Scientist: A glutamate on a loop of the target, 2-hydroxychromene-2-carboxylate isomerase from Pseudomonadota, sits cradled by this nanobody's CDR2.

The target sequence is: MSRTIDYYFFVISPFAYLGSQELERIVREHGVQVNVKPIEVKTVFGETGGVPPAKRPKVRQDYRFVELRRWHEARGLPLNLEPAHFPVLDALAAGAIIAAGRNGSDSLTLAHALLRACWAEERDISDAATVGAVADAVGLDGAALVEQARKEDTQAEFQRVTREAIDRGVFGSPWYVVDGEPFWGQDRLDFVERKLAGPVR

The starting nanobody, numbered sequentially rather than by an antibody scheme, is: EVQLVESGGGLVKPGGSLRLSCAASGFTVSDYMMAWFRQAPGKEREFVSKITRSGKIFYADSVKGRFTISRDNAKNSLYLQMNSLRAEDTAVYYCARFDLSDVPYGEIWGQGTLVTVSS

Co-folded model of the target and the binder:
Amino acid sequence: MSRTIDYYFFVISPFAYLGSQELERIVREHGVQVNVKPIEVKTVFGETGGVPPAKRPKVRQDYRFVELRRWHEARGLPLNLEPAHFPVLDALAAGAIIAAGRNGSDSLTLAHALLRACWAEERDISDAATVGAVADAVGLDGAALVEQARKEDTQAEFQRVTREAIDRGVFGSPWYVVDGEPFWGQDRLDFVERKLAGPVR
Amino acid sequence: EVQLVESGGGLVKPGGSLRLSCAASGFTVSDYMMAWFRQAPGKEREFVSKITRSGKIFYADSVKGRFTISRDNAKNSLYLQMNSLRAEDTAVYYCARFDLSDVPYGEIWGQGTLVTVSS
Repeated sequence: MSRTIDYYFFVISPFAYLGSQELERIVREHGVQVNVKPIEVKTVFGETGGVPPAKRPKVRQDYRFVELRRWHEARGLPLNLEPAHFPVLDALAAGAIIAAGRNGSDSLTLAHALLRACWAEERDISDAATVGAVADAVGLDGAALVEQARKEDTQAEFQRVTREAIDRGVFGSPWYVVDGEPFWGQDRLDFVERKLAGPVR
Repeated sequence: EVQLVESGGGLVKPGGSLRLSCAASGFTVSDYMMAWFRQAPGKEREFVSKITRSGKIFYADSVKGRFTISRDNAKNSLYLQMNSLRAEDTAVYYCARFDLSDVPYGEIWGQGTLVTVSS
């Protein structure tokens, strides 16, 4: 009987990208199902930790770059520390992922291709032609997904999933939930795997 | 107090040049990603150019080759040199600082400076 991971993430999260291959390995090796749940970055941050922008600490930015360099090397993944198209609006890419999931398509592979496009390929995932091309490259109908992504019901689902995440205490990305237990950060995927592989502790 | 104050806007003929300045206080400009955006009447705010902490520079396609972003750490200021101006460059230009930490994306905006390109 397969277990399920609820996977909440921002489509522009560098740490979601850095954890992408490890998550795919865990899913494959443990035969788990993933509920792919893109969430709106500004809404989550605005409602869970809204600090006025006037006094953002430099030391937090410095440490973020330390962690990005550390994990890019540890994961063996290409990463542009300062990508050309970041930050960008997330609604279109998130909508395409949601639409793919509703179609019964591989929304996890699409999500990870979009993350790579942003962080490793210098592509603008707020651009419709780009989202369509990324979807095509992973064997999906990019034109149809972009059209579906823009629809009111798809964008309403993006907002509903974002609300769901906030209600469950999600405040960052990536975020994994297994049997109701939360794990924040791609650097916790070893604990996600331990939970999936063994008895509950 | 963190502030961004733009200056240097004005009326210019097509083909002319302007230099916009953005004086920053309360933080060091080289510690953050800094950007210029613009908003024409009735349009969405759009990206013009950015300079990252490490000094990487990016331009929107519509201004590439005509506009140059720079920063002066001694004066704690950001600049936008605008050459070969066109009517479609008419907009309010905003200086912005982006905080890319794990807290909400905090952007700080200046008040804007109006650039009008008209014969």

Colleague: Every statement about binding here comes from a predicted interface, so structures and outcomes alike are computed, not measured.

Scientist: In the binder's CDR3, V103 just brushes target F45. What does V to L at position 103 do?

Colleague: Predicted affinity stays about the same. The leucine grazes target F45 and R60, while binder Y105 loses its packing against F45. The edit is not kept.

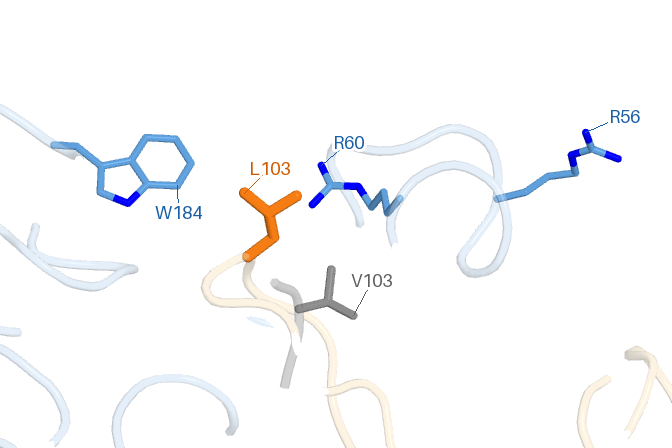
V to L at position 103, with the old side chain gray, the new one orange, and target R56, R60 and W184 blue. In every panel, a dashed line is a polar contact in that particular model; the description keeps to bonds found in a majority of the models.

Scientist: Binder D102 forms a salt bridge with target R60, and I108 grazes target A54. What about D to S at position 102 with I to V at position 108?

Colleague: There is no real change in predicted affinity. S102 lightly touches target F45 and R64, and V108 has no lasting contact. That salt bridge seems dispensable here, but the start remains the best design so far.

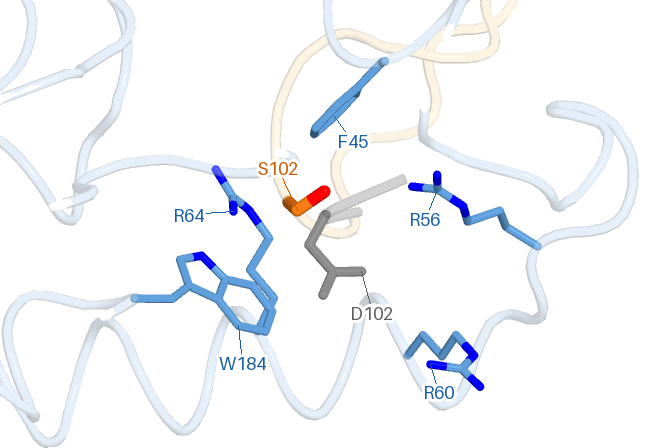
D to S at position 102, with target F45, R56, R60, R64 and W184.

Scientist: F58 in CDR2 rests on target A84, and G106 in CDR3 skims target P53 and R56. How about F to R at position 58 plus G to I at position 106?

Colleague: Predicted affinity decreases. The mutant has no reliable placement on the target, so there are no new contacts to read. Lost aromatic packing or crowding where the glycine sat could be responsible.

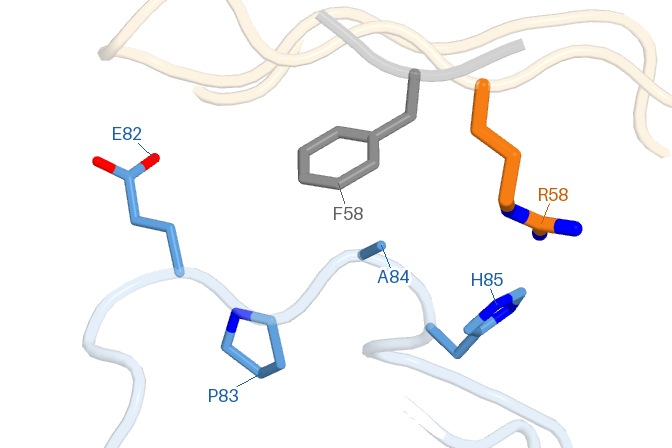
F to R at position 58, beside target E82, P83, A84 and H85.

Scientist: K50 in CDR2 hydrogen bonds to the backbone of target P83, A84 and F86, and lies against A84. What happens with K to Y at position 50?

Colleague: That decreases predicted affinity and leaves the binding geometry uncertain. Lysine's ammonium group can donate hydrogen bonds to several backbone carbonyls at once, which a tyrosine hydroxyl probably cannot match.

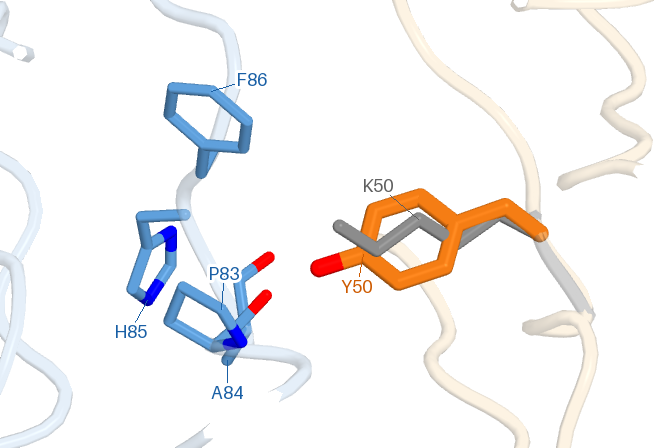
K to Y at position 50, laid onto the earlier design's pose, with target P83, A84, H85 and F86.

Scientist: In CDR3, D99 makes a salt bridge with target R56, and I108 brushes target A54. Suppose we take D to R at position 99 and I to F at position 108?

Colleague: Predicted affinity decreases sharply, and no trustworthy complex emerges. An arginine facing target R56 would plausibly turn attraction into repulsion, though the bulkier phenylalanine may contribute.

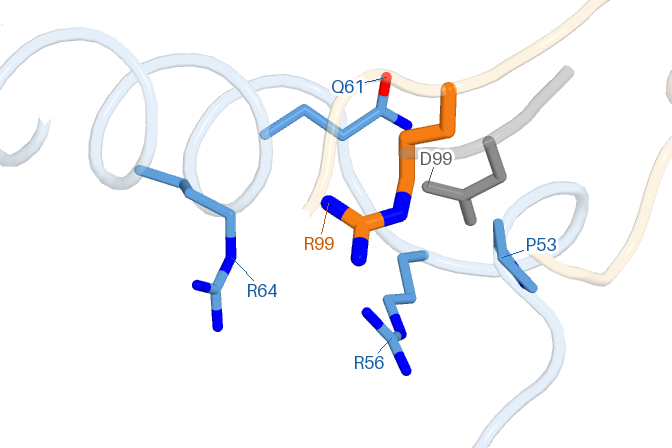
D to R at position 99, with target P53, R56, Q61 and R64.

Scientist: Binder P104 grazes target F45, and Y105 packs against the same ring. What of P to N at position 104 with Y to H at position 105?

Colleague: The pair decreases predicted affinity, with no clear bound arrangement. More polar side chains may suit that hydrophobic ring poorly, but the two effects cannot be separated.

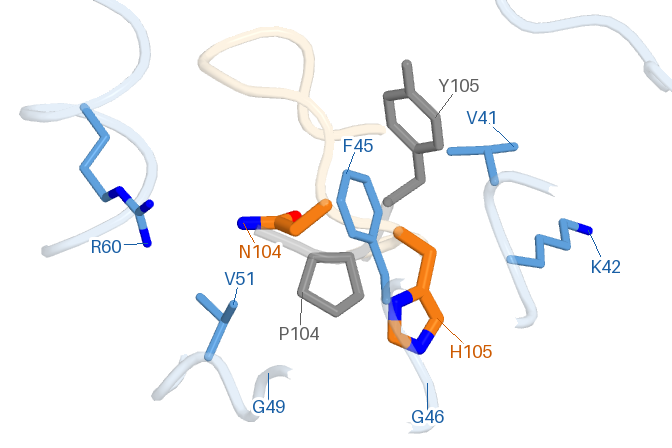
P to N at position 104 and Y to H at position 105, near target V41, K42 and F45.

Scientist: Back at the binder lysine that holds the backbone of target P83, A84 and F86, what does K to L at position 50 give?

Colleague: A large decrease in predicted affinity. The mutant cannot be placed with confidence. Leucine offers hydrocarbon but no side-chain donor, so the missing hydrogen bonds are the likely cause.

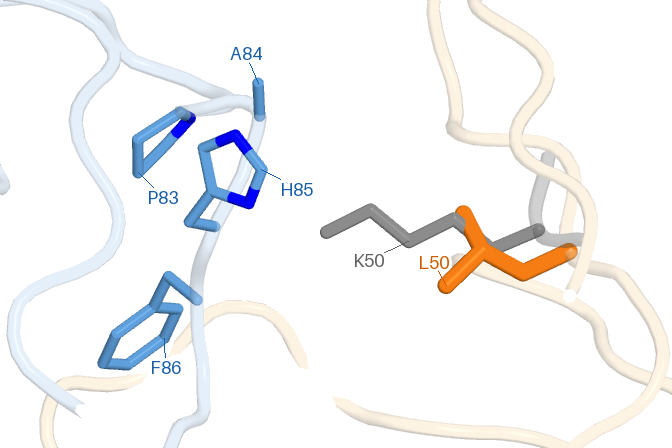
K to L at position 50, with target P83, A84, H85 and F86.

Scientist: And K to D at position 50, facing that same loop, together with E to D at position 107? Binder E107 has a salt bridge with target K42.

Colleague: Predicted affinity again decreases steeply, without a dependable pose. Aspartate would probably repel the loop's carbonyl oxygens, and the shorter acid at 107 might struggle to reach K42. Neither edit is seen alone.

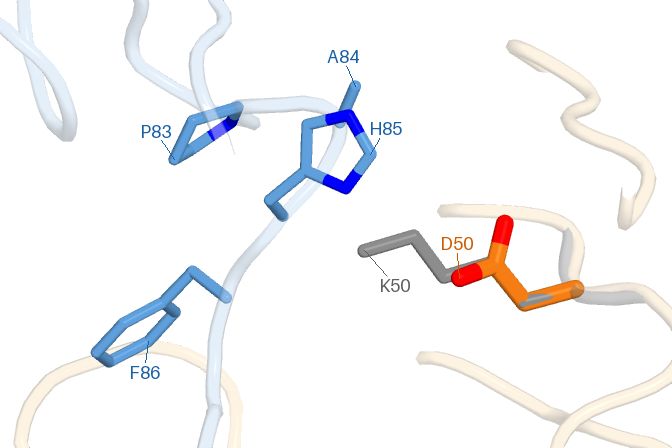
K to D at position 50, laid onto the earlier design's pose, beside target P83 through F86.

Scientist: Y32 in CDR1 lies against target Q61, and F98 in CDR3 against target P87. How does Y to R at position 32 with F to M at position 98 fare?

Colleague: Its predicted affinity decreases, and its contacts are unresolved. Both edits trade a flat ring for a flexible chain, which may pack less snugly at either spot.

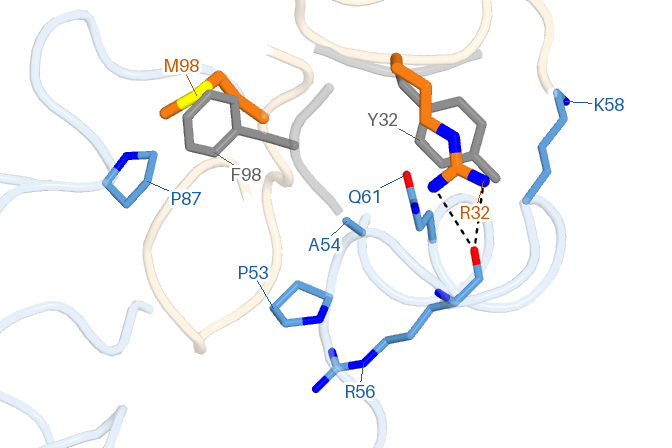
Y to R at position 32 and F to M at position 98, with target K58, Q61 and P87.

Scientist: What about K to F at position 50, in place of the lysine bonded to the target's P83, A84 and F86 backbone?

Colleague: Predicted affinity decreases greatly, with no settled pose. Like leucine, phenylalanine has no side-chain donor. Tyrosine's hydroxyl might explain its milder loss, though no contacts confirm that.

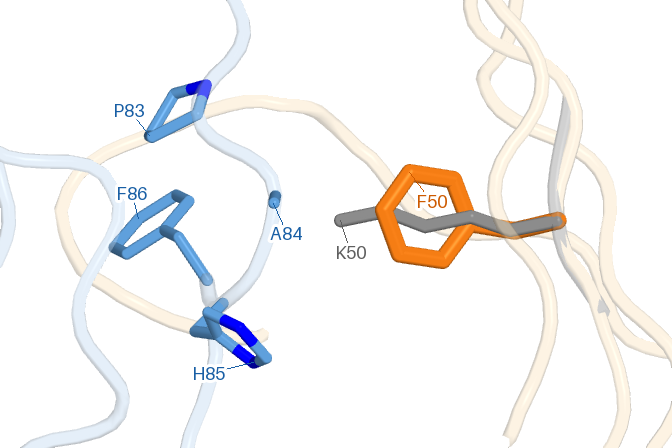
K to F at position 50, laid onto the earlier design's pose, near target P83 through F86.

Scientist: Binder S54 hydrogen bonds to E82, the target's cradled glutamate, through both backbone and side chain, while D99 pairs with target R56. What follows from S to R at position 54 and D to L at position 99?

Colleague: A decrease in predicted affinity, and an uncertain placement. The mutant gives up both a hydroxyl and a negative charge, and either loss could matter.

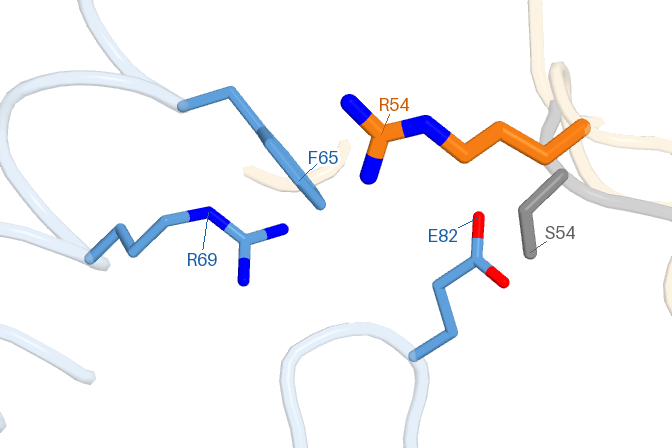
S to R at position 54, with target F65, R69 and E82.

Scientist: The binder's K56 hydrogen bonds to the backbone of target E82. What does K to R at position 56 do?

Colleague: Although the charge is preserved, predicted affinity decreases. No reliable structure shows why, but the broader guanidinium group may fit that backbone less well.

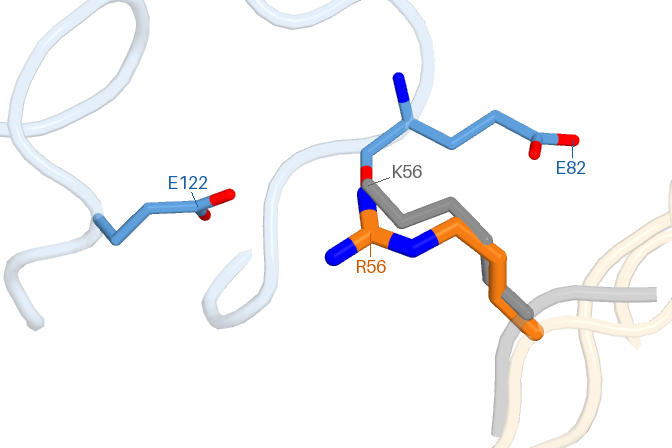
K to R at binder position 56, with target E82 and E122.

Scientist: And S to R at position 54 alone, replacing the serine bonded to target E82?

Colleague: Predicted affinity decreases here too, with no convincing pose, so this edit is costly even when binder D99 is intact. A small, well-placed hydroxyl apparently serves E82 better than a long, positively charged chain. The start is still the best design so far.

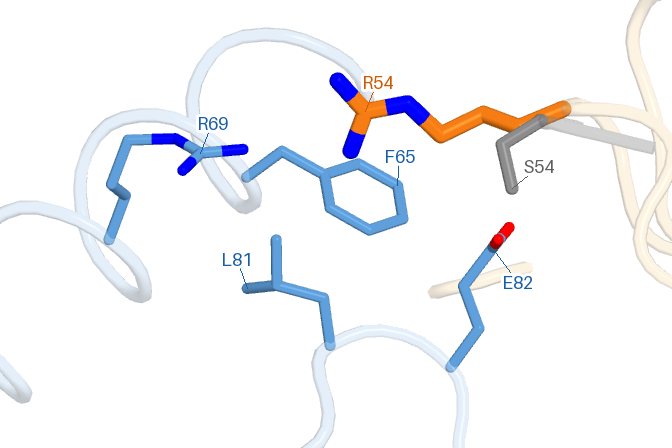
S to R at position 54, with target F65, R69, L81 and E82.

Scientist: Binder I108 has that glancing contact with target A54. What about I to D at position 108?

Colleague: Predicted affinity increases, and this mutant becomes the best design so far. D108 only skims target P53 and A54, which explains little. Elsewhere, binder V103 gains packing against target S13 and P14, and binder P104 against target F10, while Y105 loses its packing on target F45. The benefit may come from CDR3 settling differently, or from added negative charge near a basic surface.

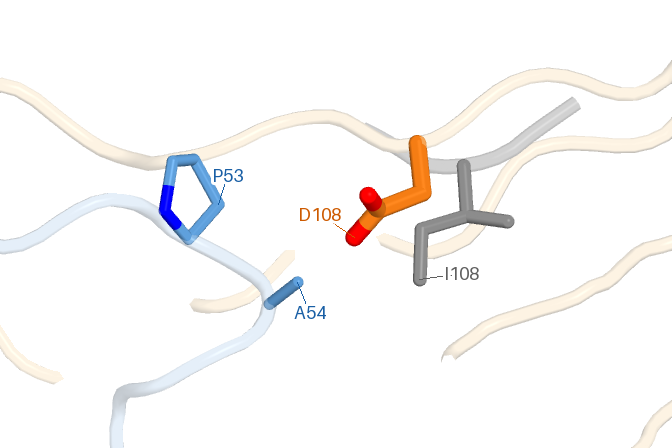
I to D at position 108, with target P53 and A54.

Scientist: In that design, binder L100 packs against target R64 and F86, and its backbone hydrogen bonds to Q61 and R64. Binder P104 rests on target F10, V41 and F45. What happens with L to F at position 100 and P to S at position 104?

Colleague: Predicted affinity increases greatly, so both edits join D108 in the best design so far. F100 lacks those backbone bonds but lies against target R64, F86 and P87, while S104 brushes target F45, G49 and R56. Binder M33, D102 and Y105 gain packing against target P87, W184 and V41, respectively. Binder S101 loses its packing on target Q61, as does V103 on target F10 and S13. The ring may fill its niche better, and removing proline may let the loop relax, but neither edit can take sole credit.

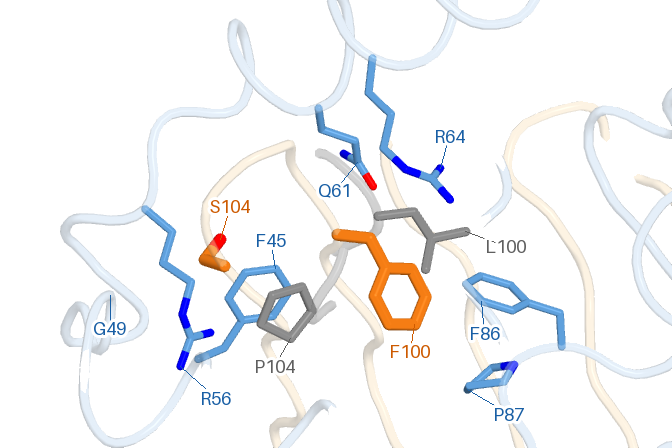
L to F at position 100 and P to S at position 104, with target F45, R56, R64, F86 and P87.

Scientist: From there, binder S54 still bonds to target E82, and F98 still sits on target P87. How about S to I at position 54 with F to L at position 98?

Colleague: The decrease in predicted affinity is large, and the complex is poorly defined, so neither edit is kept. Isoleucine has no hydroxyl for E82, and leucine has no ring to stack on the proline. Either or both may be responsible.

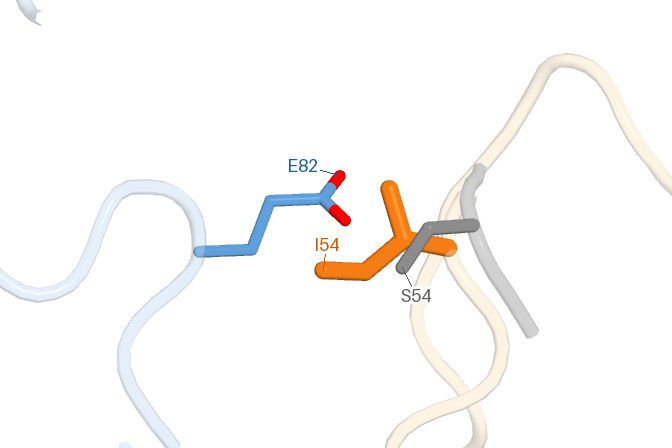
S to I at position 54, beside target E82.

Scientist: Binder Y105 now packs against target V41, K42, F45 and P87. D108 now rests on target P53 and forms a salt bridge with target R56. What of Y to W at position 105 plus D to I at position 108?

Colleague: Predicted affinity decreases sharply. W105 keeps target V41 and P87 and reaches I12, but no longer packs against K42 or F45. I108 lies on target A54, without the salt bridge. Binder M33, R53 and F100 also lose packing against target P87, Q61 and R64, respectively. Removing the aspartate probably hurts, given its earlier benefit, and the larger ring may shift the loop as well.

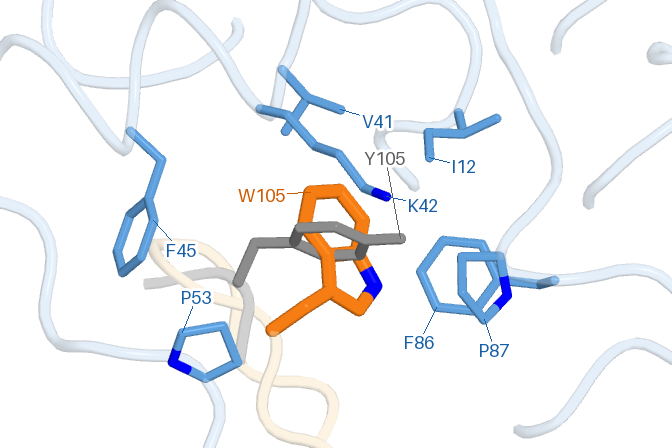
Y to W at position 105, with target I12, V41, K42, F45 and P87.

Scientist: Which design is best overall?

Colleague: The one carrying L to F at position 100, P to S at position 104 and I to D at position 108. Its predicted affinity is far above the start's, though confidence in the modelled interface is only moderate.

Its sequence is: EVQLVESGGGLVKPGGSLRLSCAASGFTVSDYMMAWFRQAPGKEREFVSKITRSGKIFYADSVKGRFTISRDNAKNSLYLQMNSLRAEDTAVYYCARFDFSDVSYGEDWGQGTLVTVSS

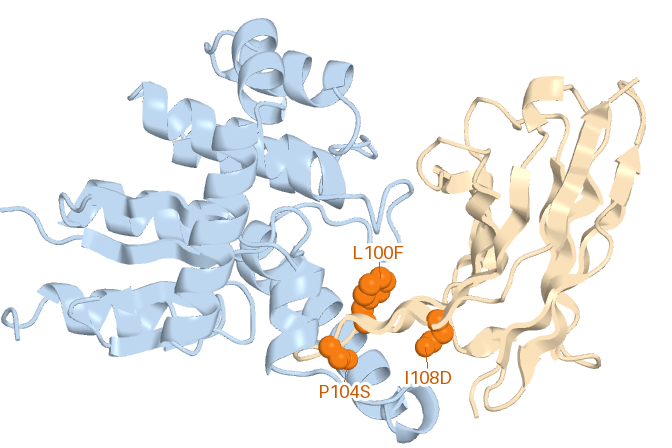
The whole final complex, with the target pale blue, the binder pale orange, and side chains that differ from the start as orange spheres.

Scientist: So what does this target want from a binder?

Colleague: The predictions favor precise hydrogen bonding from CDR2 to the target loop running from E82 to F86. That means lysine at binder position 50 for the backbone, small hydroxyl side chains at 52 and 54 for E82, and lysine at 56, although position 52 is never varied. They also favor rings at binder positions 98, 100 and 105, against target P87 and, between them, R64, F86, V41 and F45, with the caveat that the evidence comes from paired edits. Aspartate is favored at binder position 108, near target R56, and serine is accommodated at 104. Binder D102 and E107 meet target R60 and K42, though the D102 bridge looks optional in the starting design.

The predictions argue against aromatic or aliphatic replacements for binder K50, and against arginine at 54 or 56. Less directly, paired edits warn against an acid at 50, isoleucine at 54, arginine at 99, losing the ring at 98, or exchanging Y105 for histidine or tryptophan.